# Nanobody variants against a MOSC domain-containing protein

The target is a MOSC domain-containing protein from Intrasporangiaceae.

Target sequence: MNATVSSLYIYPDSDSPGQELDSVDVTPSGPEGNRSKKHAVHLVSVDDYVATHPKANIVLDMDASVLARLVGEVVRLGDCTLRVTQSPSQCAGVYAEVVTPGSIAVDDELQVATA

Starting nanobody, numbered sequentially along the chain: EVQLVESGGGLVQPGGSLRLSCAASGFTIELYVMSWVRQAPGKGLEWIGEINKRGDTNYNPSLKSLVTISRDNSKNTLYLQMNSLRAEDTATYYCTASRRRSPGDFSAYKYWGQGTTVTVSS

In silico complex, binder last:
């Protein structure tokens, strides 16, 4: 899979603009500095991001339909692995939980973990 | 295919103003750090400034009062406004794109335009 991280964002609170980062440490509860949320990580495709600007953490250079099909998979970005859990009901992208904490950086390649 | 095409260059008198445009295709400028770079005749590359993915600008301190970088994401176009132009501002002006903030690190710039020439002369 040739998808890469286009952009990284954290949202310290729900009413402020997000902060753009070149890299972020992802803890078991989500990207460091992000507000507490039920779903630790929010991923979105480039096209969905530019269309609706959801408050997502990781923007991926891949088709939205391909990203949606990753629900149920474990993926690796940099030092971090994530389980893609579900599509949100009210915004674009997918939610994930943290399997292995670690750093993610812009240009990291998304890898689907093998069983 | 990716293209960056600069326009708006030409002859301008000292003290004048000029606005350059850079039309991008093949990628969305919103998800890149866009920069302007110039090269005066016989000189090296000089970083002018950048606009990051959030729209925040950062400028070369020596040029900060003379230039403004902006973008229009709906037109996928980057702009450079230059004021109070001097003969020393005569240069070829390039539009560039990188995935990360890289002020002055030209090796990190993924895409380059062909440039547009500005001549400041009486």
């Amino acid at each position: 899979m040739n998808a890469t991280v286009s952009s990284l964002y954290i949202y310290p609170d729900s009413d402020s603009p997000g902060q753009e980062l070149d890299s972020v440490d992802v803890t078991p509860s989500g990207p460091e500095g992000n507000r507490s949320k039920k779903h630790a990580v929010h991923l979105v495709s480039v096209d969905d991001y530019v269309a609706t600007h959801p408050k997502a953490n990781i923007v991926l250079d891949m088709d939205a339909s391909v990203l949606a099909r990753l629900v149920g998979e474990v993926v690796r970005l940099g030092d971090c692995t994530l389980r893609v859990t579900q599509s949100p009901s009210q915004c674009a992208g997918v939610y994930a939980e943290v399997v292995t904490p670690g750093s993610i950086a812009v240009d990291d390649e998304l890898q689907v973990a093998t069983a | 295919e990716v293209q960056l095409v600069e326009s708006g260059g030409g002859l301008v008198q000292p003290g004048g103003s000029l606005r350059l445009s850079c039309a991008a295709s093949g990628f969305t400028i919103e998800l890149y750090v866009m920069s302007w770079v110039r090269q005066a005749p016989g000189k090296g590359l000089e970083w002018i400034g950048e606009i990051n993915k959030r729209g925040d600008t950062n400028y070369n301190p020596s040029l900060k009062s003379l230039v403004t970088i902006s973008r229009d994401n709906s037109k996928n176009t980057l702009y450079l406004q230059m004021n109070s132009l001097r003969a020393e501002d005569t240069a070829t002006y390039y539009c560039t794109a990188s995935r990360r903030r890289s002020p002055g690190d030209f090796s990190a710039y993924k895409y380059w335009g062909q440039g547009t020439t500005v001549t400041v002369s009486s």

Each binding outcome is judged from a predicted interface, so structures and outcomes alike are computed, not measured.

## Step 1: Lys53 to Tyr

The binder's Lys53, in CDR2, hydrogen-bonds to target Ser7 and the Ser6 backbone, and holds Glu20 through packing, a backbone hydrogen bond and a salt bridge. Mutation to Tyr is predicted to diminish binding, so Lys stays. The variant has no reliable pose, but a rigid, neutral ring probably cannot replace a flexible amine among these polar groups.

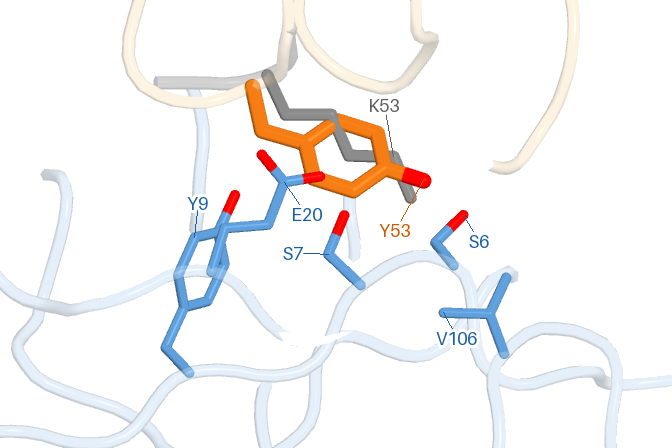
Lys53 to Tyr, overlaid on the parent's pose, with the old side chain gray, the new one orange and target Ser6, Ser7 and Glu20 blue. In every panel, a dashed line is a polar contact in that particular model; the text goes by what most predictions agree on, which may be fewer bonds.

## Step 2: Glu30 to Leu

In CDR1, Glu30 lies against the target's His53 and hydrogen-bonds to it. Leu is predicted to diminish binding sharply and is dropped. Its contacts are uncertain, though a hydrocarbon side chain cannot supply that hydrogen bond, which may explain the loss.

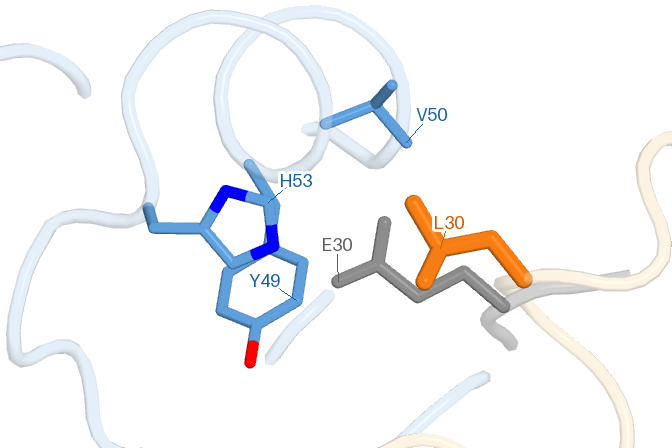
Glu30 to Leu beside target Tyr49, Val50 and His53.

## Step 3: Arg100 to Lys

Arg100, in CDR3, rests on target Asp22 and Val106 and hydrogen-bonds to the Val106 backbone. The mutation is predicted to diminish binding, and the parent keeps Arg. No dependable pose emerges. Lys preserves the charge, so the longer reach of Arg may be what matters in this parent.

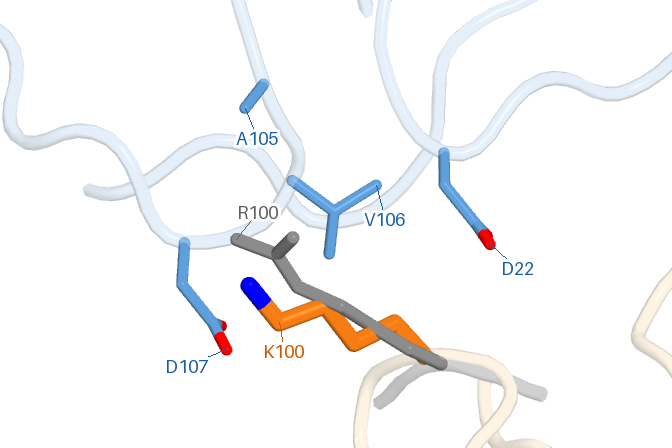
Arg100 to Lys near target Asp22 and Val106.

## Step 4: Glu30 to Asp

This mutation shortens the acidic binder side chain that bonds to target His53. Predicted binding falls steeply, and Glu remains. The complex cannot be modelled with confidence, but the result suggests that negative charge alone is insufficient and the carboxylate must also reach the histidine.

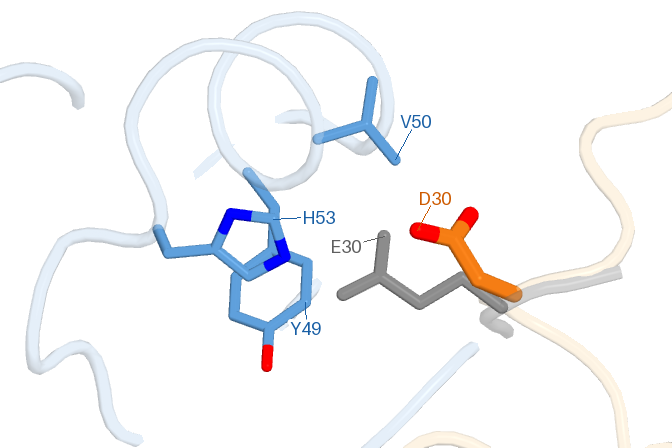
Glu30 to Asp with target Tyr49, Val50 and His53.

## Step 5: Arg54 to Leu

Arg54 of CDR2 lies across target Tyr9, Pro17, Gly18 and Glu20, with a hydrogen bond to the Gly18 backbone. Leu is predicted to boost binding, and this variant becomes the parent. Leu54 sits against Tyr9, Gly18, Gln19 and Glu20, while the binder's Asn52 gains contact with Glu20. A compact hydrophobic group probably suits the tyrosine ring and adjoining loop well enough to outweigh the lost bond.

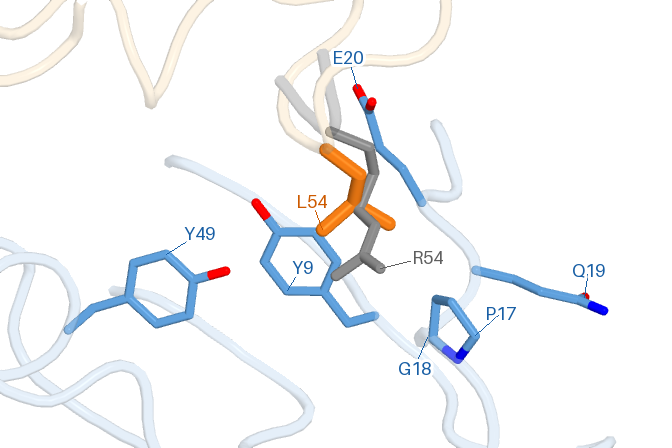
Arg54 to Leu among target Tyr9, Gly18, Gln19 and Glu20.

## Step 6: Arg99 to Tyr

In this parent, Arg99 of CDR3 touches target Ser6 and Val106, hydrogen-bonds to Ser6 and forms a salt bridge with Asp107. Tyr is expected to diminish binding greatly and is not kept. With no trustworthy pose, one can only infer that a broad, stiff ring fits this polar spot poorly.

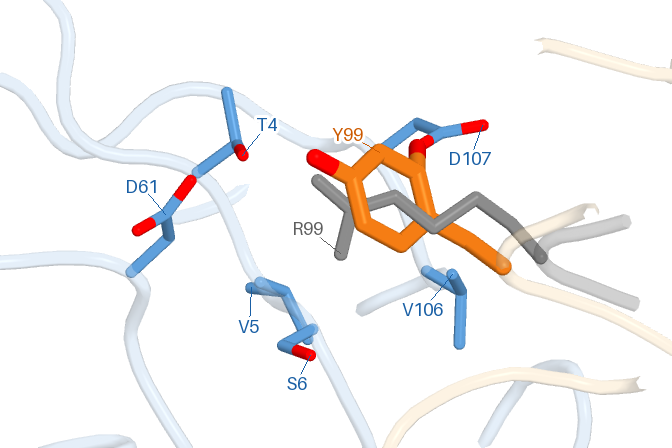
Arg99 to Tyr near target Ser6, Val106 and Asp107.

## Step 7: Glu30 to Asp

Asp again replaces the binder's hydrogen-bonding partner for target His53, now with Leu54 present. The prediction is a large loss of binding, leaving the parent unchanged. The pose is unresolved, and Leu54 evidently does not compensate for the shorter side chain.

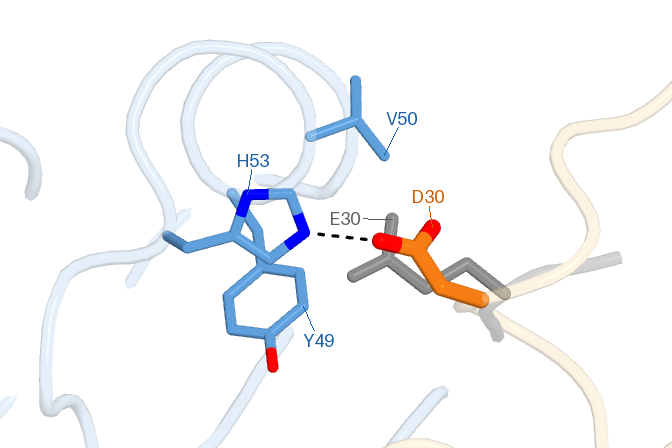
Glu30 to Asp beside target Val50 and His53.

## Step 8: Glu30 to Asn

Here the binder's Glu30, bonded to target His53, becomes a shorter, neutral amide. This is predicted to diminish binding severely, so Glu stays. The variant's placement is uncertain. Asn can form hydrogen bonds but plausibly lacks the reach, and perhaps the charge, for this one.

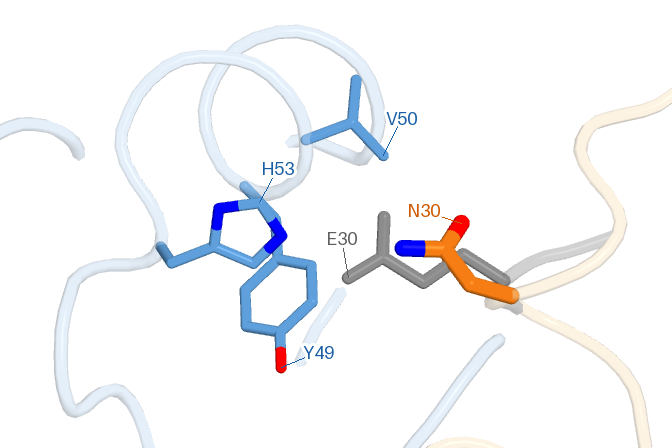
Glu30 to Asn, overlaid on the parent's pose, with target Tyr49, Val50 and His53.

## Step 9: Glu30 to Val

Val puts a small, branched hydrocarbon where the binder's Glu30 bonds to target His53. Computed binding is greatly diminished, and the mutation is discarded. No convincing pose is available, but Val has neither the length nor the polar tip that this contact appears to need.

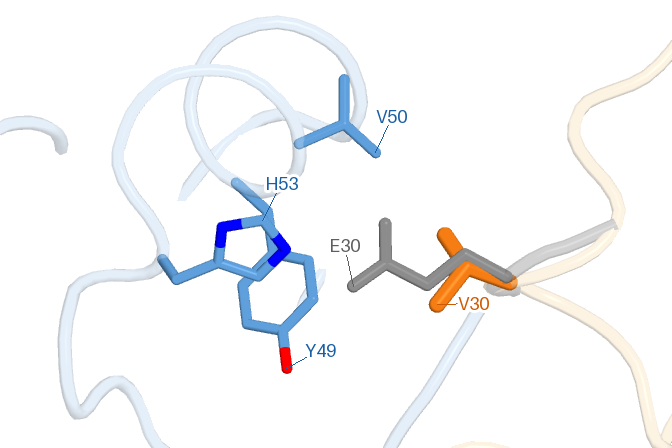
Glu30 to Val, overlaid on the parent's pose, near target Val50 and His53.

## Step 10: Asn52 to Tyr

Asn52, in CDR2, touches target Glu20 and hydrogen-bonds to it. Tyr is predicted to boost binding and is carried forward. The ring lies against Glu20 without that bond, while the binder's Leu54 gains a backbone hydrogen bond to Glu20 and its Lys53 settles against target Ser7. However, Lys53 loses its salt bridge, and binder Leu31 leaves target Val50. The benefit may come from a reseating of CDR2 more than from the ring itself.

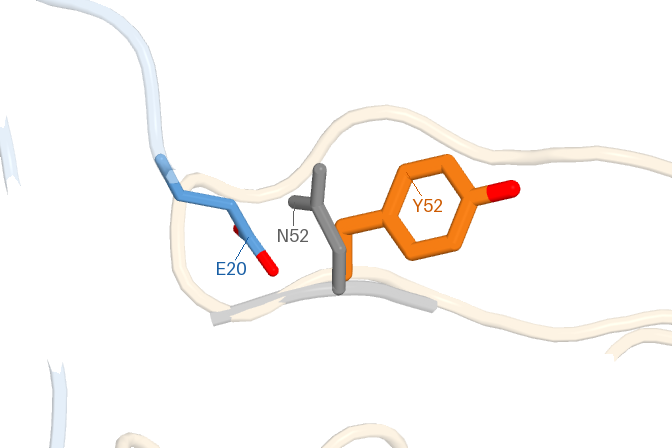
Asn52 to Tyr beside target Glu20.

## Step 11: Leu31 to Asp, Tyr52 to Arg and Lys53 to Arg

The binder's Leu31 rests on target Val46 and Tyr49, and its Tyr52 on target Glu20. Its Lys53 contacts target Ser7, Glu20 and the Ser6 backbone. Together the mutations are predicted to diminish binding sharply, and none is kept. The new contacts cannot be assigned. Placing Asp against a hydrophobic helix surface is a plausible cost, but this step does not separate the effects.

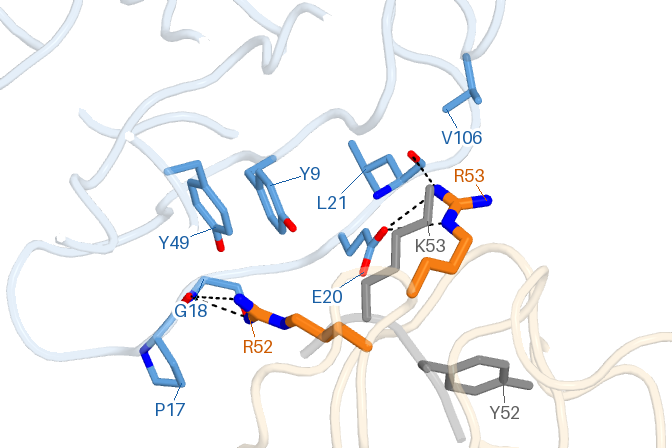
Lys53 to Arg and Tyr52 to Arg near target Tyr9, Gly18 and Glu20.

## Step 12: Tyr52 to Arg

The binder's Tyr52, lying on target Glu20, is now mutated alone. Predicted binding is essentially unchanged, and the parent keeps Tyr. Arg52 only grazes Glu20, and binder Asp56 comes close to that like charge. Binder Leu54 loses its backbone bond, while Leu31 regains target Val50 and Lys53 trades packing for a hydrogen bond at target Ser7. These shifts may cancel out, and they suggest that Arg52 alone does not account for step 11.

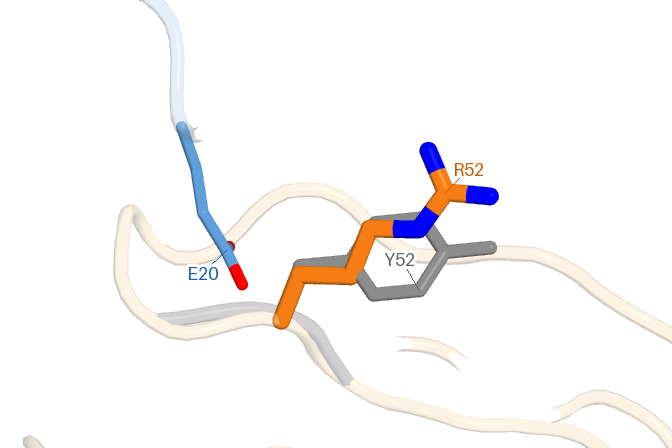
Tyr52 to Arg beside target Glu20.

## Step 13: Leu54 to Ser

The binder's Leu54 covers target Tyr9, Gly18, Gln19 and Glu20, and its backbone bonds to Glu20. A large drop in binding is predicted with Ser, so Leu stays. Although the pose is unreliable, Ser probably offers too little nonpolar surface for a patch that Leu, or the stem of Arg, can cover.

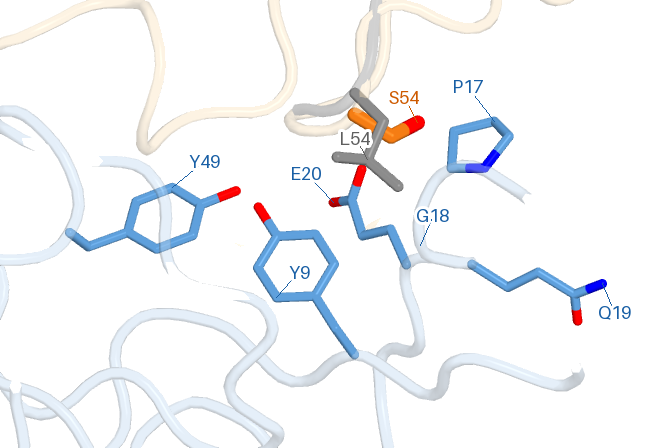
Leu54 to Ser among target Tyr9, Gly18, Gln19 and Glu20.

## Step 14: Arg99 to Ser

The binder's Arg99 now touches target Ser6 and Asp107, forming a salt bridge with the latter. Ser is predicted to boost binding and joins the parent. Ser99 hydrogen-bonds to Asp107. Given the result with Tyr, a small polar group may fit here more easily than a bulky one, even at the price of a salt bridge.

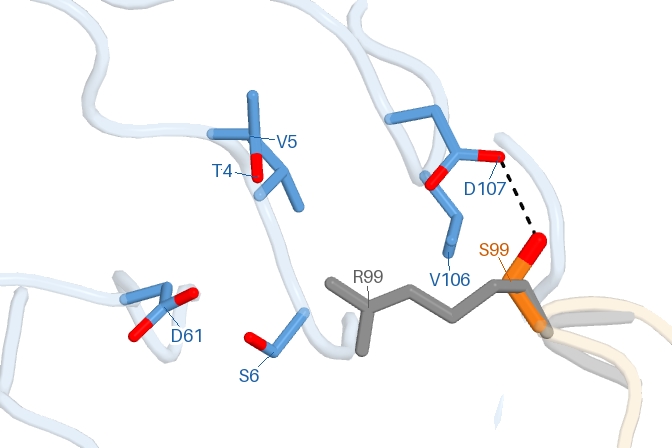
Arg99 to Ser near target Ser6 and Asp107.

## Step 15: Thr28 to Tyr, Tyr52 to Ser and Arg100 to Lys

In this parent, Thr28 of CDR1 only brushes target Val46 and Val50, and Tyr52 scarcely reaches target Glu20. Arg100 contacts target Asp22 and Val106. The combination is predicted to boost binding, and all three mutations are kept.

Tyr28 lies along target Val46, Asp47 and Val50 and hydrogen-bonds to Asp47, while binder Glu30 gains contact with Val50. Ser52 hydrogen-bonds to target Glu20, and Lys100 retains only Asp22. The binder's Lys53 leaves target Ser7, and its Arg101 loses a backbone bond to Asp22. Fuller coverage of the helix could explain the gain, especially as Lys100 alone is unfavorable in step 3, but no single mutation can be credited.

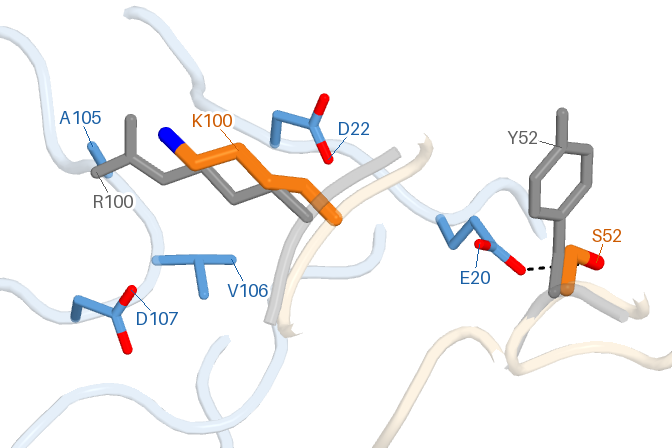
Arg100 to Lys and Tyr52 to Ser with target Glu20, Asp22 and Val106.

## Step 16: Glu30 to Ile

The binder's Glu30 now sits against target Val50 and His53, still hydrogen-bonded to the histidine. Ile is predicted to diminish binding greatly and is rejected. It touches His53 without bonding to it, binder Tyr28 loses its packing against target Val46 and Asp47, and Leu31 leaves target Val59. The Glu30 bond may therefore help position the rest of CDR1.

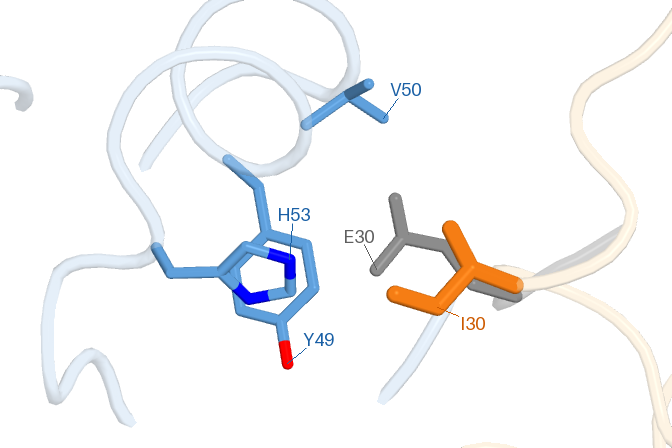
Glu30 to Ile beside target Tyr49, Val50 and His53.

## The final design and what the target wants

The variant from step 15 ranks highest, with far better predicted binding than the start. It carries Tyr28, Ser52, Leu54, Ser99 and Lys100.

Final sequence: EVQLVESGGGLVQPGGSLRLSCAASGFYIELYVMSWVRQAPGKGLEWIGEISKLGDTNYNPSLKSLVTISRDNSKNTLYLQMNSLRAEDTATYYCTASSKRSPGDFSAYKYWGQGTTVTVSS

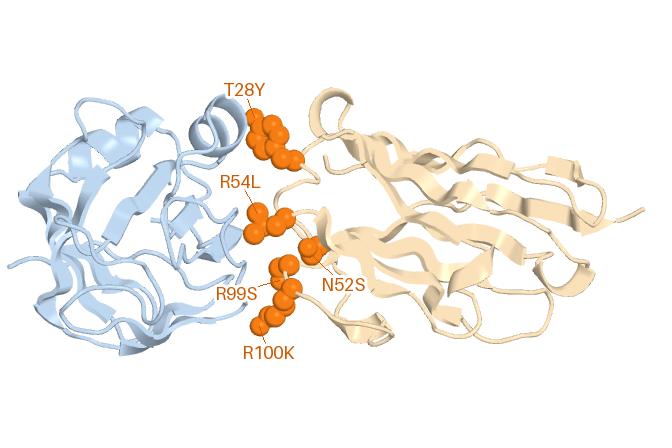
The final complex, with the target pale blue, the binder pale orange and side chains that differ from the start as orange spheres.

In CDR1, the predictions favor Glu30, apparently for a carboxylate long enough to reach target His53. Next to it, Leu31 and Tyr28 cover the target helix from Val46 to Val50 with nonpolar surface, although neither is tested alone.

In CDR2, they favor hydrophobic Leu54 against target Tyr9 and flexible Lys53 between target Ser6 and Glu20. Binder position 52 is more tolerant. In CDR3, small, polar Ser99 is preferred beside target Asp107, while the basic Lys100 and Arg101 meet target Asp22 and Glu20, respectively. Compared in isolation, Arg ranks above Lys at position 100.

The predictions argue against shorter or nonpolar side chains at binder position 30, Tyr at 53 or 99, and Ser at 54. Asp at 31 is suspect, though the evidence comes only from a combined change.